# A nanobody against the 2-oxoglutarate carboxylase large subunit

The starting design is a 122-residue nanobody (VHH) that lays all three CDRs and part of its framework across strands and loops of its target, a sequence from the large subunit of bacterial 2-oxoglutarate carboxylase. Every structure and effect on binding here is a computational prediction, not a measurement.

Target sequence: MATEVTVPMVGKIVNVLCKVGDKVAEDDQIATLEAMKMEMPIPAPTGGVIKEILVSAGQEVDADQVLAIIE

Starting design: QVQLVESGGGLVQAGGSLRLSCAASGLTSDIGLTGWFRQAPGKEREFVAAIDRRGIKYYADSVKGRFTISRDNSKNTQYLQMNSLKPEDTAVYYCAALPASSRSREDGFAYWGQGTQVTVSS

A model of the two together, with the target as the first chain:
């Protein structure tokens, strides 16, 4: 079962804190989003293994855009 | 058009708890992200917590583990449970909402409440 990690609003990815193959737990920080002059931690919605990383640091993203896939 | 009304602020001793509420009315089906910001005297407004339409919760590092955001969709109301309060948490707390249709990086949260004072005494 694949779980999509998404962003809640338009912004820019400051950093990506995981890589493909990493094991994460629910609420682990996956990335940092800059929006509205603040940095918002983006959490893993579930535990699992990172299967895909779909963004890079510095990339602008739209609301609901998928950053990563956890299985 | 969305109106937001906060309640639940007050005076509490350090270590205590408060629960803030934010009731939304109007075109609430347009809301994509709701959350809380706070502003202490002489400081800039800062992010506290948010919850999106999927139920994913976002917290500033300074409150993670002490504050819990939640939502009751049947009442169009979100809550901020604040535990283990510290004097540093003293601020006016604002409920805010971002429309689901927002696509502009220059838009902030479009809807704001009037704010509710939280004062934590030592």
């Amino acid at each position: 079962m694949a779980t999509e990690v998404t962003v809640p609003m338009v912004g820019k990815i400051v950093n990506v804190l995981c890589k493909v193959g990493d094991k994460v737990a629910e609420d682990d920080q996956i990335a940092t989003l800059e929006a509205m002059k603040m940095e918002m931690p983006i959490p893993a919605p579930t535990g699992g293994v990172i299967k895909e990383i779909l963004v890079s640091a510095g990339q602008e993203v739209d609301a609901d855009q998928v950053l990563a896939i956890i299985e | 058009q969305v109106q937001l009304v906060e309640s639940g602020g007050g005076l509490v001793q350090a270590g205590g708890s408060l629960r803030l509420s934010c009731a939304a009315s109007g075109l609430t089906s347009d809301i994509g992200l709701t959350g809380w910001f706070r502003q202490a005297p002489g400081k800039e407004r800062e992010f506290v917590a948010a919850i999106d339409r999927r139920g994913i919760k976002y917290y500033a590092d300074s409150v993670k583990g002490r504050f819990t955001i939640s939502r009751d969709n049947s009442k169009n109301t979100q809550y901020l449970q604040m535990n283990s309060l510290k004097p540093e948490d003293t601020a006016v707390y604002y409920c805010a909402a971002l429309p689901a249709s927002s696509r502009s990086r220059e838009d902030g949260f479009a809807y704001w409440g009037q704010g509710t004072q939280v004062t934590v005494s030592s």

Numbering is sequential along each chain, not by antibody convention. The interface is largely hydrophobic. Binder Tyr58, in CDR2, lies across target Pro8, Met40, Ile42 and Pro43, and Leu33 of CDR1 also meets Pro8. Framework Phe37 and Phe47 cover target Met38, with Phe47 reaching Met40 too. In CDR3, Leu98 rests on target Met9 and Phe109 on target Met36. Binder Arg54 hydrogen-bonds to the target's Thr6 and Glu4 backbone, while binder Arg105 leans on target Val10 and forms a salt bridge with Glu60.

Each mutant is made from, and compared with, the parent sequence: the best design up to that point.

## F109M

With F109M in CDR3, predicted affinity decreases. The phenylalanine ring rests on target Met36, whereas the more flexible methionine finds no lasting partner. New contacts from binder Leu33 to target Met40 and binder Arg53 to target Asp64 do not compensate.

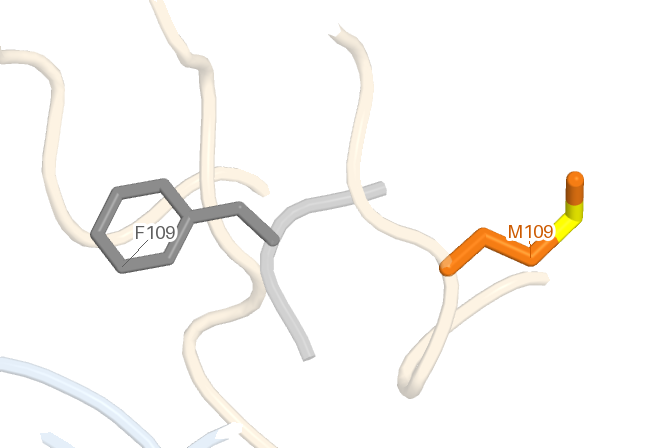
F109M, with the old binder overlaid on the new pose, the old side chain gray and the new one orange; target residues, blue in close-ups, are too distant to draw here. Here and below, any dashes link polar atoms that lie close in one sampled model; some don't hold up in repeat predictions, and the text doesn't count them.

## Y58G, S102D, R105L and F109L

Combining Y58G, S102D, R105L and F109L decreases predicted affinity. The binder gives up Tyr58's broad packing, Arg105's hold on target Val10 and Glu60, and Phe109's contact with target Met36. It shifts and gains contacts, including a backbone hydrogen bond from its Ala100 to target Val10, but the losses probably outweigh them.

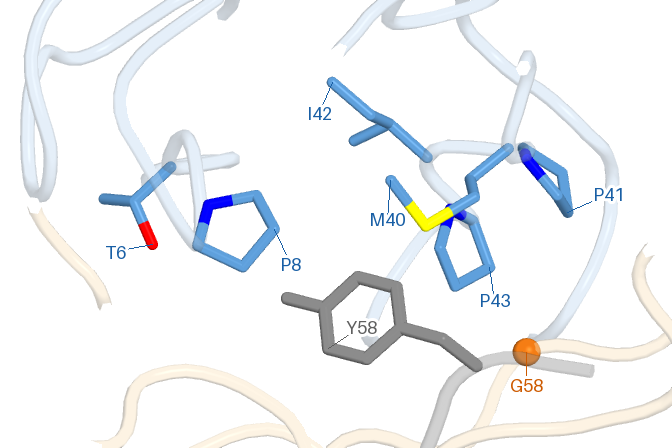
Y58G beside target Pro8, Met40, Ile42 and Pro43.

## S104N

The CDR3 replacement S104N leaves predicted affinity essentially unchanged. Neither serine nor asparagine steadily engages the target in this pose, and the parent sequence keeps Ser104.

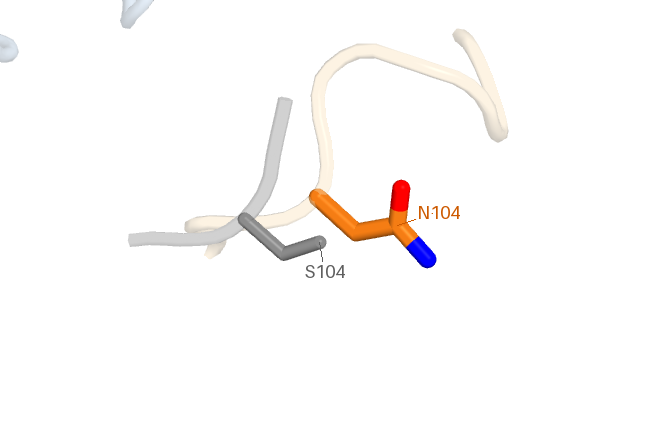
S104N, with no target residue near enough to draw.

## Y58N

Predicted affinity decreases with Y58N. Asparagine keeps target Pro43 and hydrogen-bonds to the Pro41 backbone, but lets go of Pro8, Met40 and Ile42. The binder also moves, separating its Arg54 from target Thr6 and its Arg105 from target Val10. A hydrogen bond seems poor payment for an aromatic ring on this nonpolar patch.

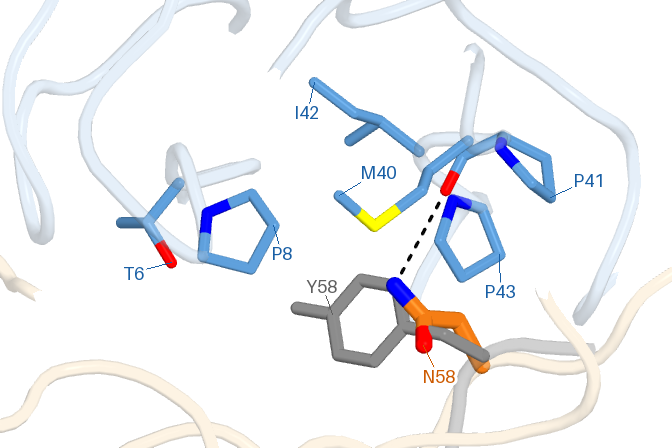
Y58N among target Pro8, Met40, Pro41, Ile42 and Pro43.

## L33W, K57F, G108R and F109V

The mutant carrying L33W, K57F, G108R and F109V shows decreased predicted affinity. Binder Trp33 spreads over target Pro8, Met9 and Met36, and Arg108 reaches target Val10. However, the pose changes, binder Val109 loses target Met36, and binder Tyr58 slips off target Met40. Added bulk may be displacing better contacts than it makes.

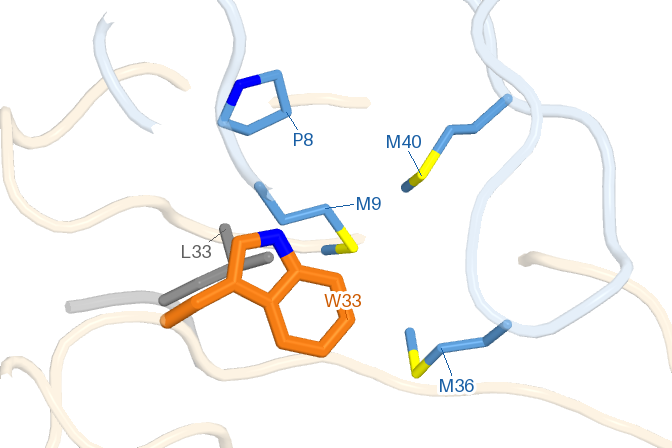
L33W with target Pro8, Met9, Met36 and Met40.

## D52E, Y58F, R103Q and G108L

Together, D52E, Y58F, R103Q and G108L decrease predicted affinity. In the parent sequence, Asp52, Arg103 and Gly108 only graze the target, while Tyr58 packs extensively. The mutant cannot be placed reliably, so contacts offer no explanation, and the value of the tyrosine hydroxyl remains open.

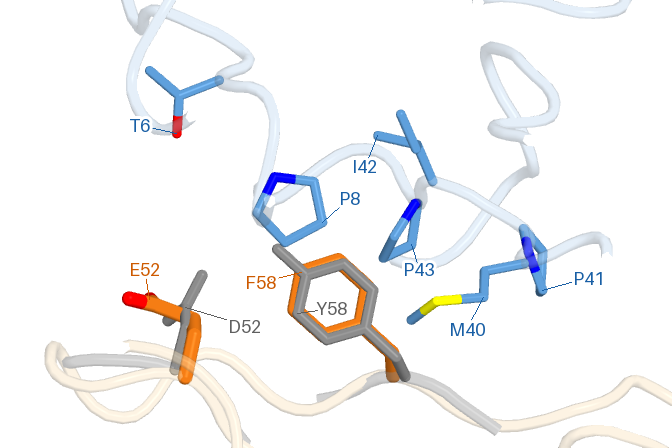
Y58F and D52E near target Thr6, Pro8, Met40 and Pro43.

## D107I

D107I, in CDR3, makes little difference to predicted affinity. Isoleucine settles against target Met36, which aspartate only brushes, and binder Arg53 pairs with target Asp64. These extra contacts bring no clear benefit, and the starting design remains the parent sequence.

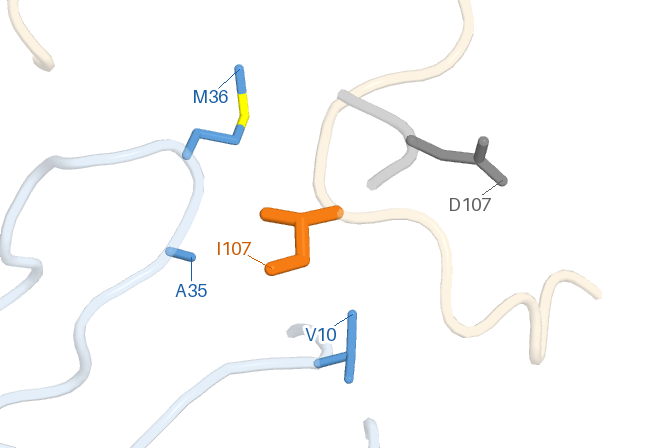
D107I alongside target Val10, Ala35 and Met36.

## E106R

Predicted affinity increases with E106R in CDR3. Glutamate has no stable partner, but arginine lies along target Val10 and forms a salt bridge with Glu60. A long, positively tipped side chain plausibly suits a nonpolar spot beside an acid. Binder Arg105 leaves Val10, while binder Arg103 gains packing against target Met9 and hydrogen bonds to the Pro8 and Val10 backbone. This mutant becomes the parent sequence.

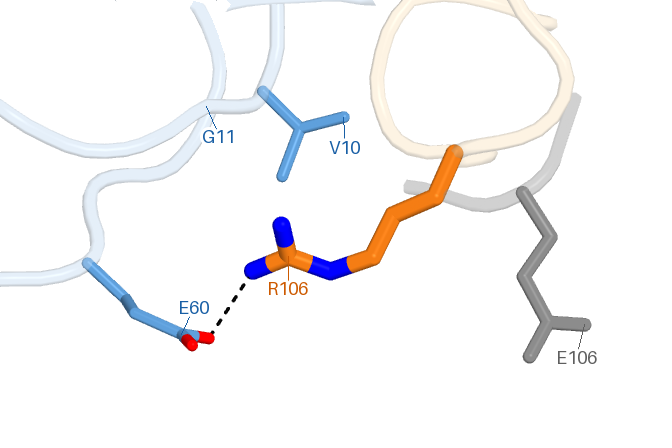
E106R with target Val10, Gly11 and Glu60.

## I56Y

The CDR2 replacement I56Y sharply decreases predicted affinity. Isoleucine skims target Pro43 and Pro45, whereas tyrosine presses on Pro45. Binder Ser104 also loses a hydrogen bond to target Asp62 that is present in the new parent sequence. The ring may be too large here, though the contacts hardly explain so big a drop.

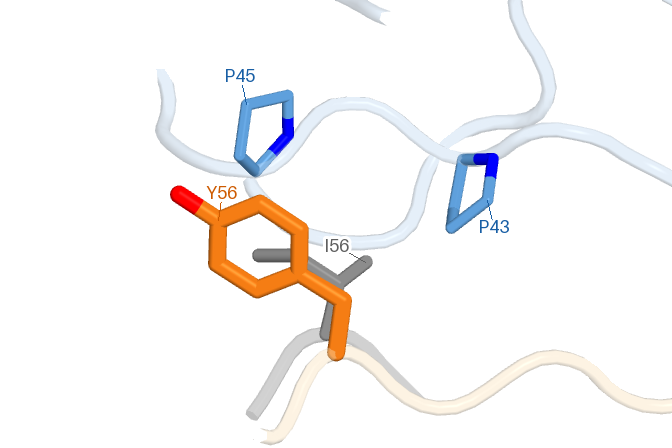
I56Y next to target Pro43 and Pro45.

## S104N in the E106R background

Made alongside Arg106, S104N increases predicted affinity and is carried forward. Serine's hydrogen bond to target Asp62 gives way to asparagine packing against that residue and hydrogen-bonding to the target's Ala63 backbone. The same replacement is neutral in the starting design, so E106R has probably brought this part of CDR3 within reach.

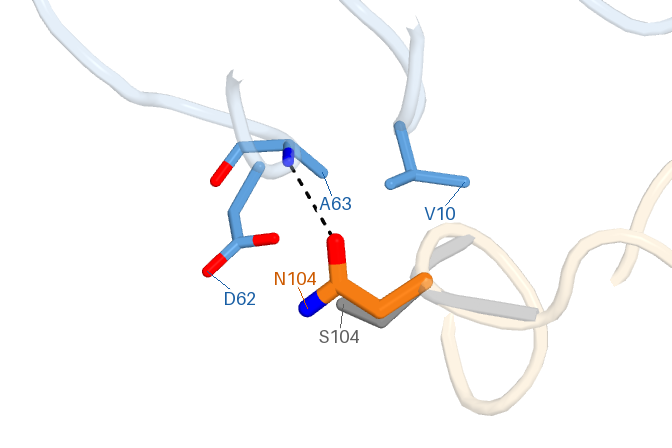
S104N with target Val10, Asp62 and Ala63.

## L98I

L98I decreases predicted affinity. Leucine sits against target Met9, but isoleucine, which branches closer to the backbone, scarcely reaches it. Binder Phe109 loses the Met9 contact it gains with S104N, although binder Leu33 picks one up. Shape appears to matter here as well as hydrophobicity.

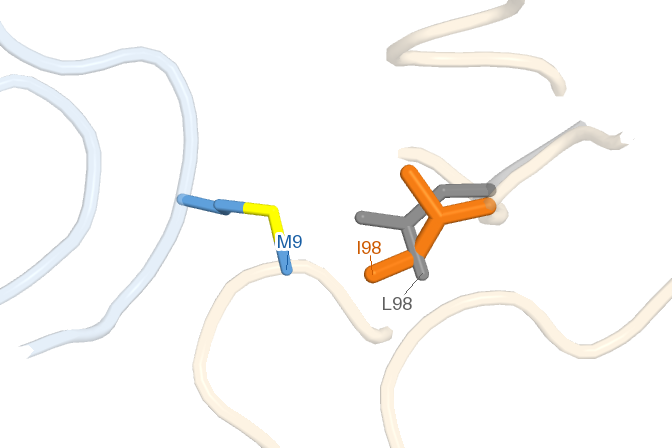
L98I beside target Met9.

## L33P, Y59Q, L98T and N104V

A large decrease in predicted affinity follows L33P, Y59Q, L98T and N104V. They remove the binder side chains that meet target Pro8, Met9, Asp62 and Ala63, and proline may also distort CDR1. No dependable pose emerges, and no one replacement can be blamed.

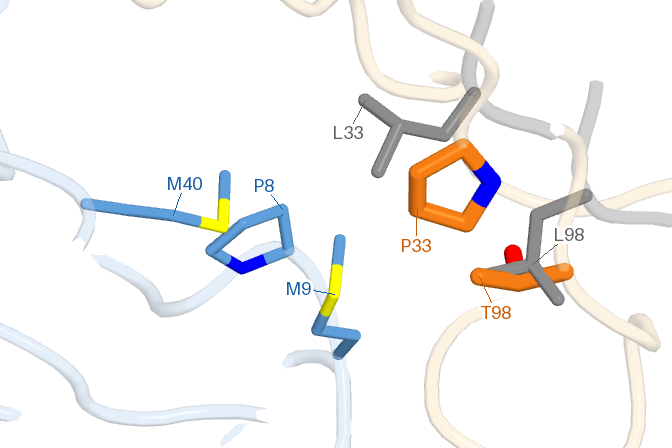
L33P and L98T near target Pro8, Met9 and Met40.

## L33E, D52E, K57F and R106D

With L33E, D52E, K57F and R106D, predicted affinity decreases steeply. The mutant's placement is too uncertain to read contacts from. Plausible liabilities are a charge where binder Leu33 covers target Pro8, and an acid where binder Arg106 pairs with target Glu60.

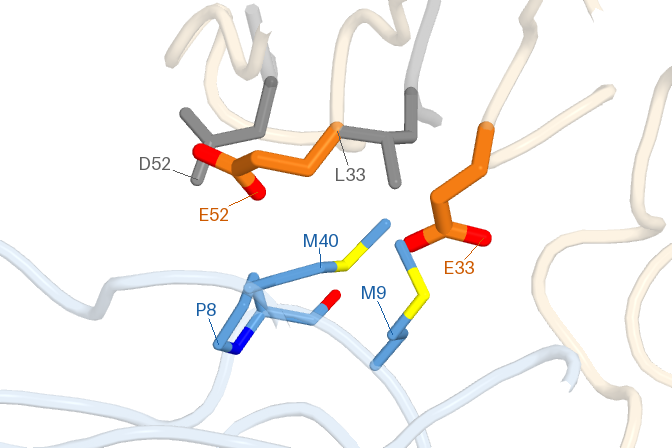
L33E and D52E near target Pro8, Met9 and Met40.

## N104R

Predicted affinity decreases with N104R. Arginine preserves asparagine's contacts, adding packing against target Ala63 and a salt bridge with Asp62, but binder Phe109 comes off target Met9. Fitting the longer side chain may cost more elsewhere in CDR3 than it gains locally.

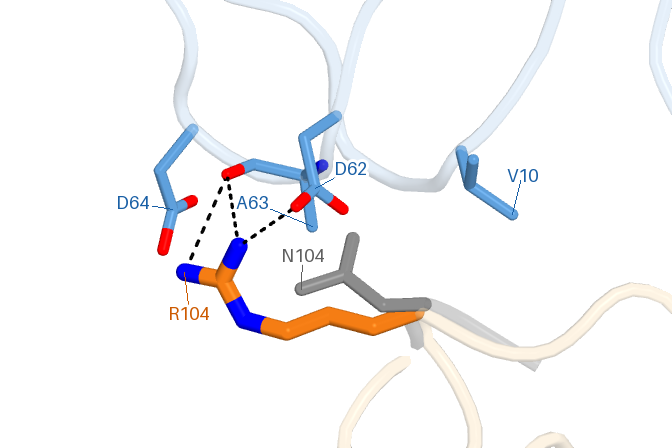
N104R with target Val10, Asp62, Ala63 and Asp64.

## Y58R

Y58R greatly decreases predicted affinity. Arginine keeps target Pro8 and Pro43 and hydrogen-bonds to the Pro41 backbone, but abandons Met40 and Ile42. The binder's Phe47, Asn104 and Phe109 also lose packing against target Met38, Asp62 and Met9, respectively. As with Y58N, a polar side chain seems unable to stand in for the ring.

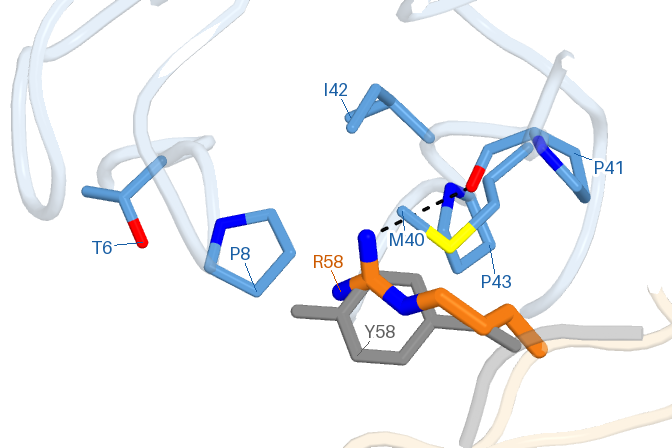
Y58R among target Pro8, Met40, Pro41, Ile42 and Pro43.

## G108I

The G108I mutant shows a large decrease in predicted affinity. Glycine lightly touches target Met36 and isoleucine makes no persistent contact, which explains little. CDR3 may need glycine's small size or backbone freedom here.

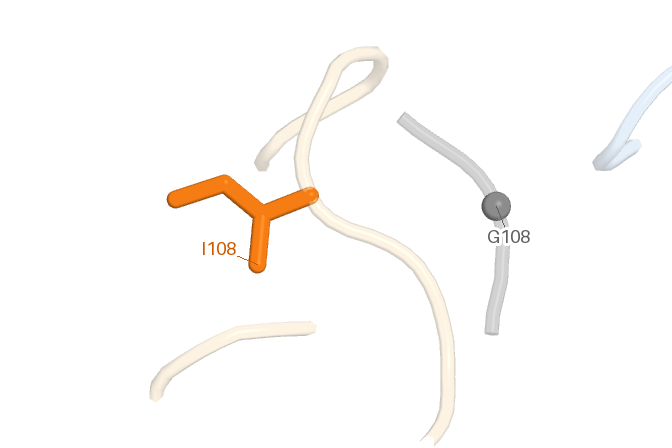
G108I, with the old binder overlaid on the new pose and no target residue near enough to draw.

## G32H, R53K, K57R and R103K

G32H, R53K, K57R and R103K together increase predicted affinity, and all enter the parent sequence. In CDR1, His32 hydrogen-bonds to the target's Pro8 backbone and rests on Ala63, where glycine has no steady contact. Binder Lys53 gains a salt bridge with target Asp64. Binder Lys103 keeps arginine's contacts with Ala63 and Asp64 but drops its hydrogen bonds to the target backbone, and position 57 stays peripheral.

Packing also redistributes: binder Leu33 takes over target Met9 from Leu98, Phe37 gains target Met36, Phe47 leaves target Met38, and Tyr58 leaves target Met40. The gain cannot be assigned to any single replacement.

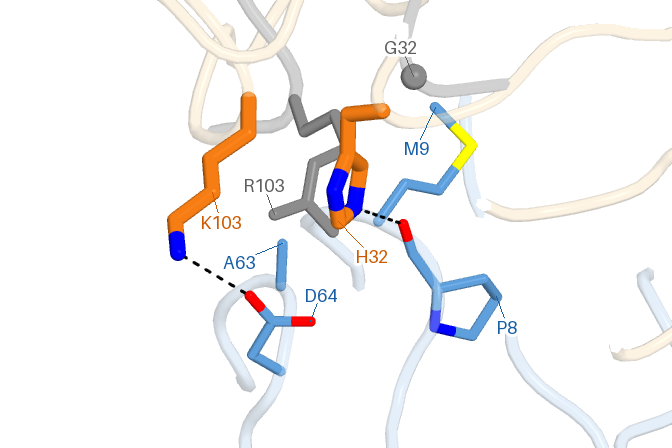
R103K and G32H with target Pro8, Met9, Ala63 and Asp64.

## T34S, R54G, A100E and R106E

Predicted affinity holds about level with T34S, R54G, A100E and R106E, and the parent sequence is retained. Binder Gly54 loses the hydrogen bonds to target Glu4 and Thr6, Glu100 sits near the like-charged target Asp64, and Glu106 only brushes target Val10. Binder position 34 stays out of contact. These changes do not explain the neutral result, which suggests that Arg54 and Arg106 are dispensable in this background.

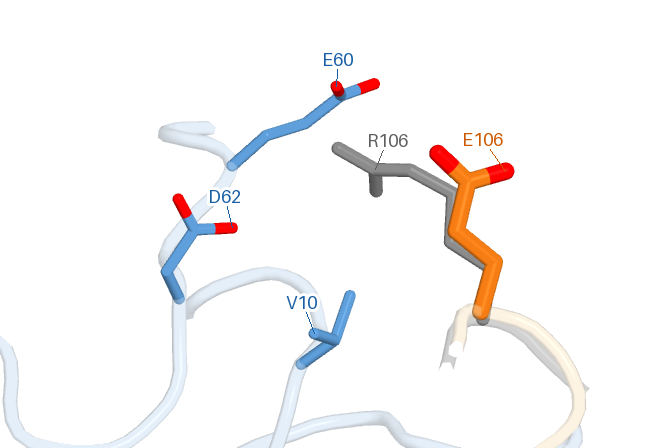
R106E near target Val10, Glu60 and Asp62.

## Final design: G32H, R53K, K57R, R103K, S104N and E106R

The best design carries these six replacements. Its predicted affinity is far higher than the starting design's, and its interface is modelled with confidence.

Final sequence: QVQLVESGGGLVQAGGSLRLSCAASGLTSDIHLTGWFRQAPGKEREFVAAIDKRGIRYYADSVKGRFTISRDNSKNTQYLQMNSLKPEDTAVYYCAALPASSKNRRDGFAYWGQGTQVTVSS

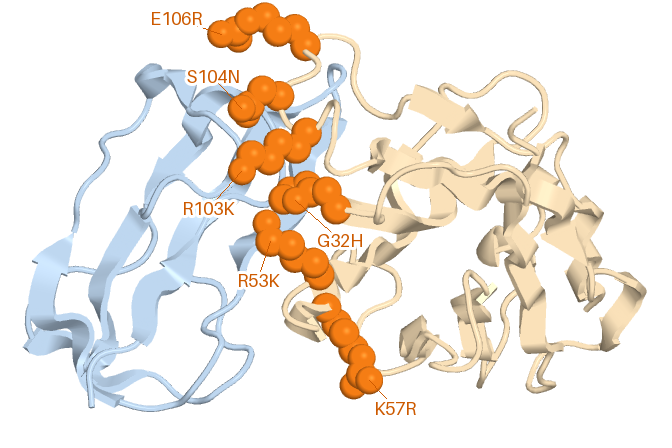
The final complex, with the target pale blue, the binder pale orange and side chains that differ from the start as orange spheres.

## What the target wants from a binder

The predictions favor well-fitted hydrophobic cover for the target's prolines and methionines. On the binder, that means Tyr58 over target Pro8, Ile42 and Pro43, Phe109 over target Met9 and Met36, and leucine rather than isoleucine at 98. Binder Leu33, Phe37 and Phe47 complete this surface, though none is varied alone.

Around target Val10 and the acidic Glu60, Asp62 and Asp64, they favor basic and polar partners: arginine at binder position 106, at least initially, asparagine at 104 once it is within reach, and the combination containing His32, Lys53 and Lys103.

They disfavor polar replacements for binder Tyr58, removing the ring at 109, arginine at 104, and added bulk at 56 or 108. A new contact alone is a poor guide, since several mutants gain one while losing existing packing and predicted affinity.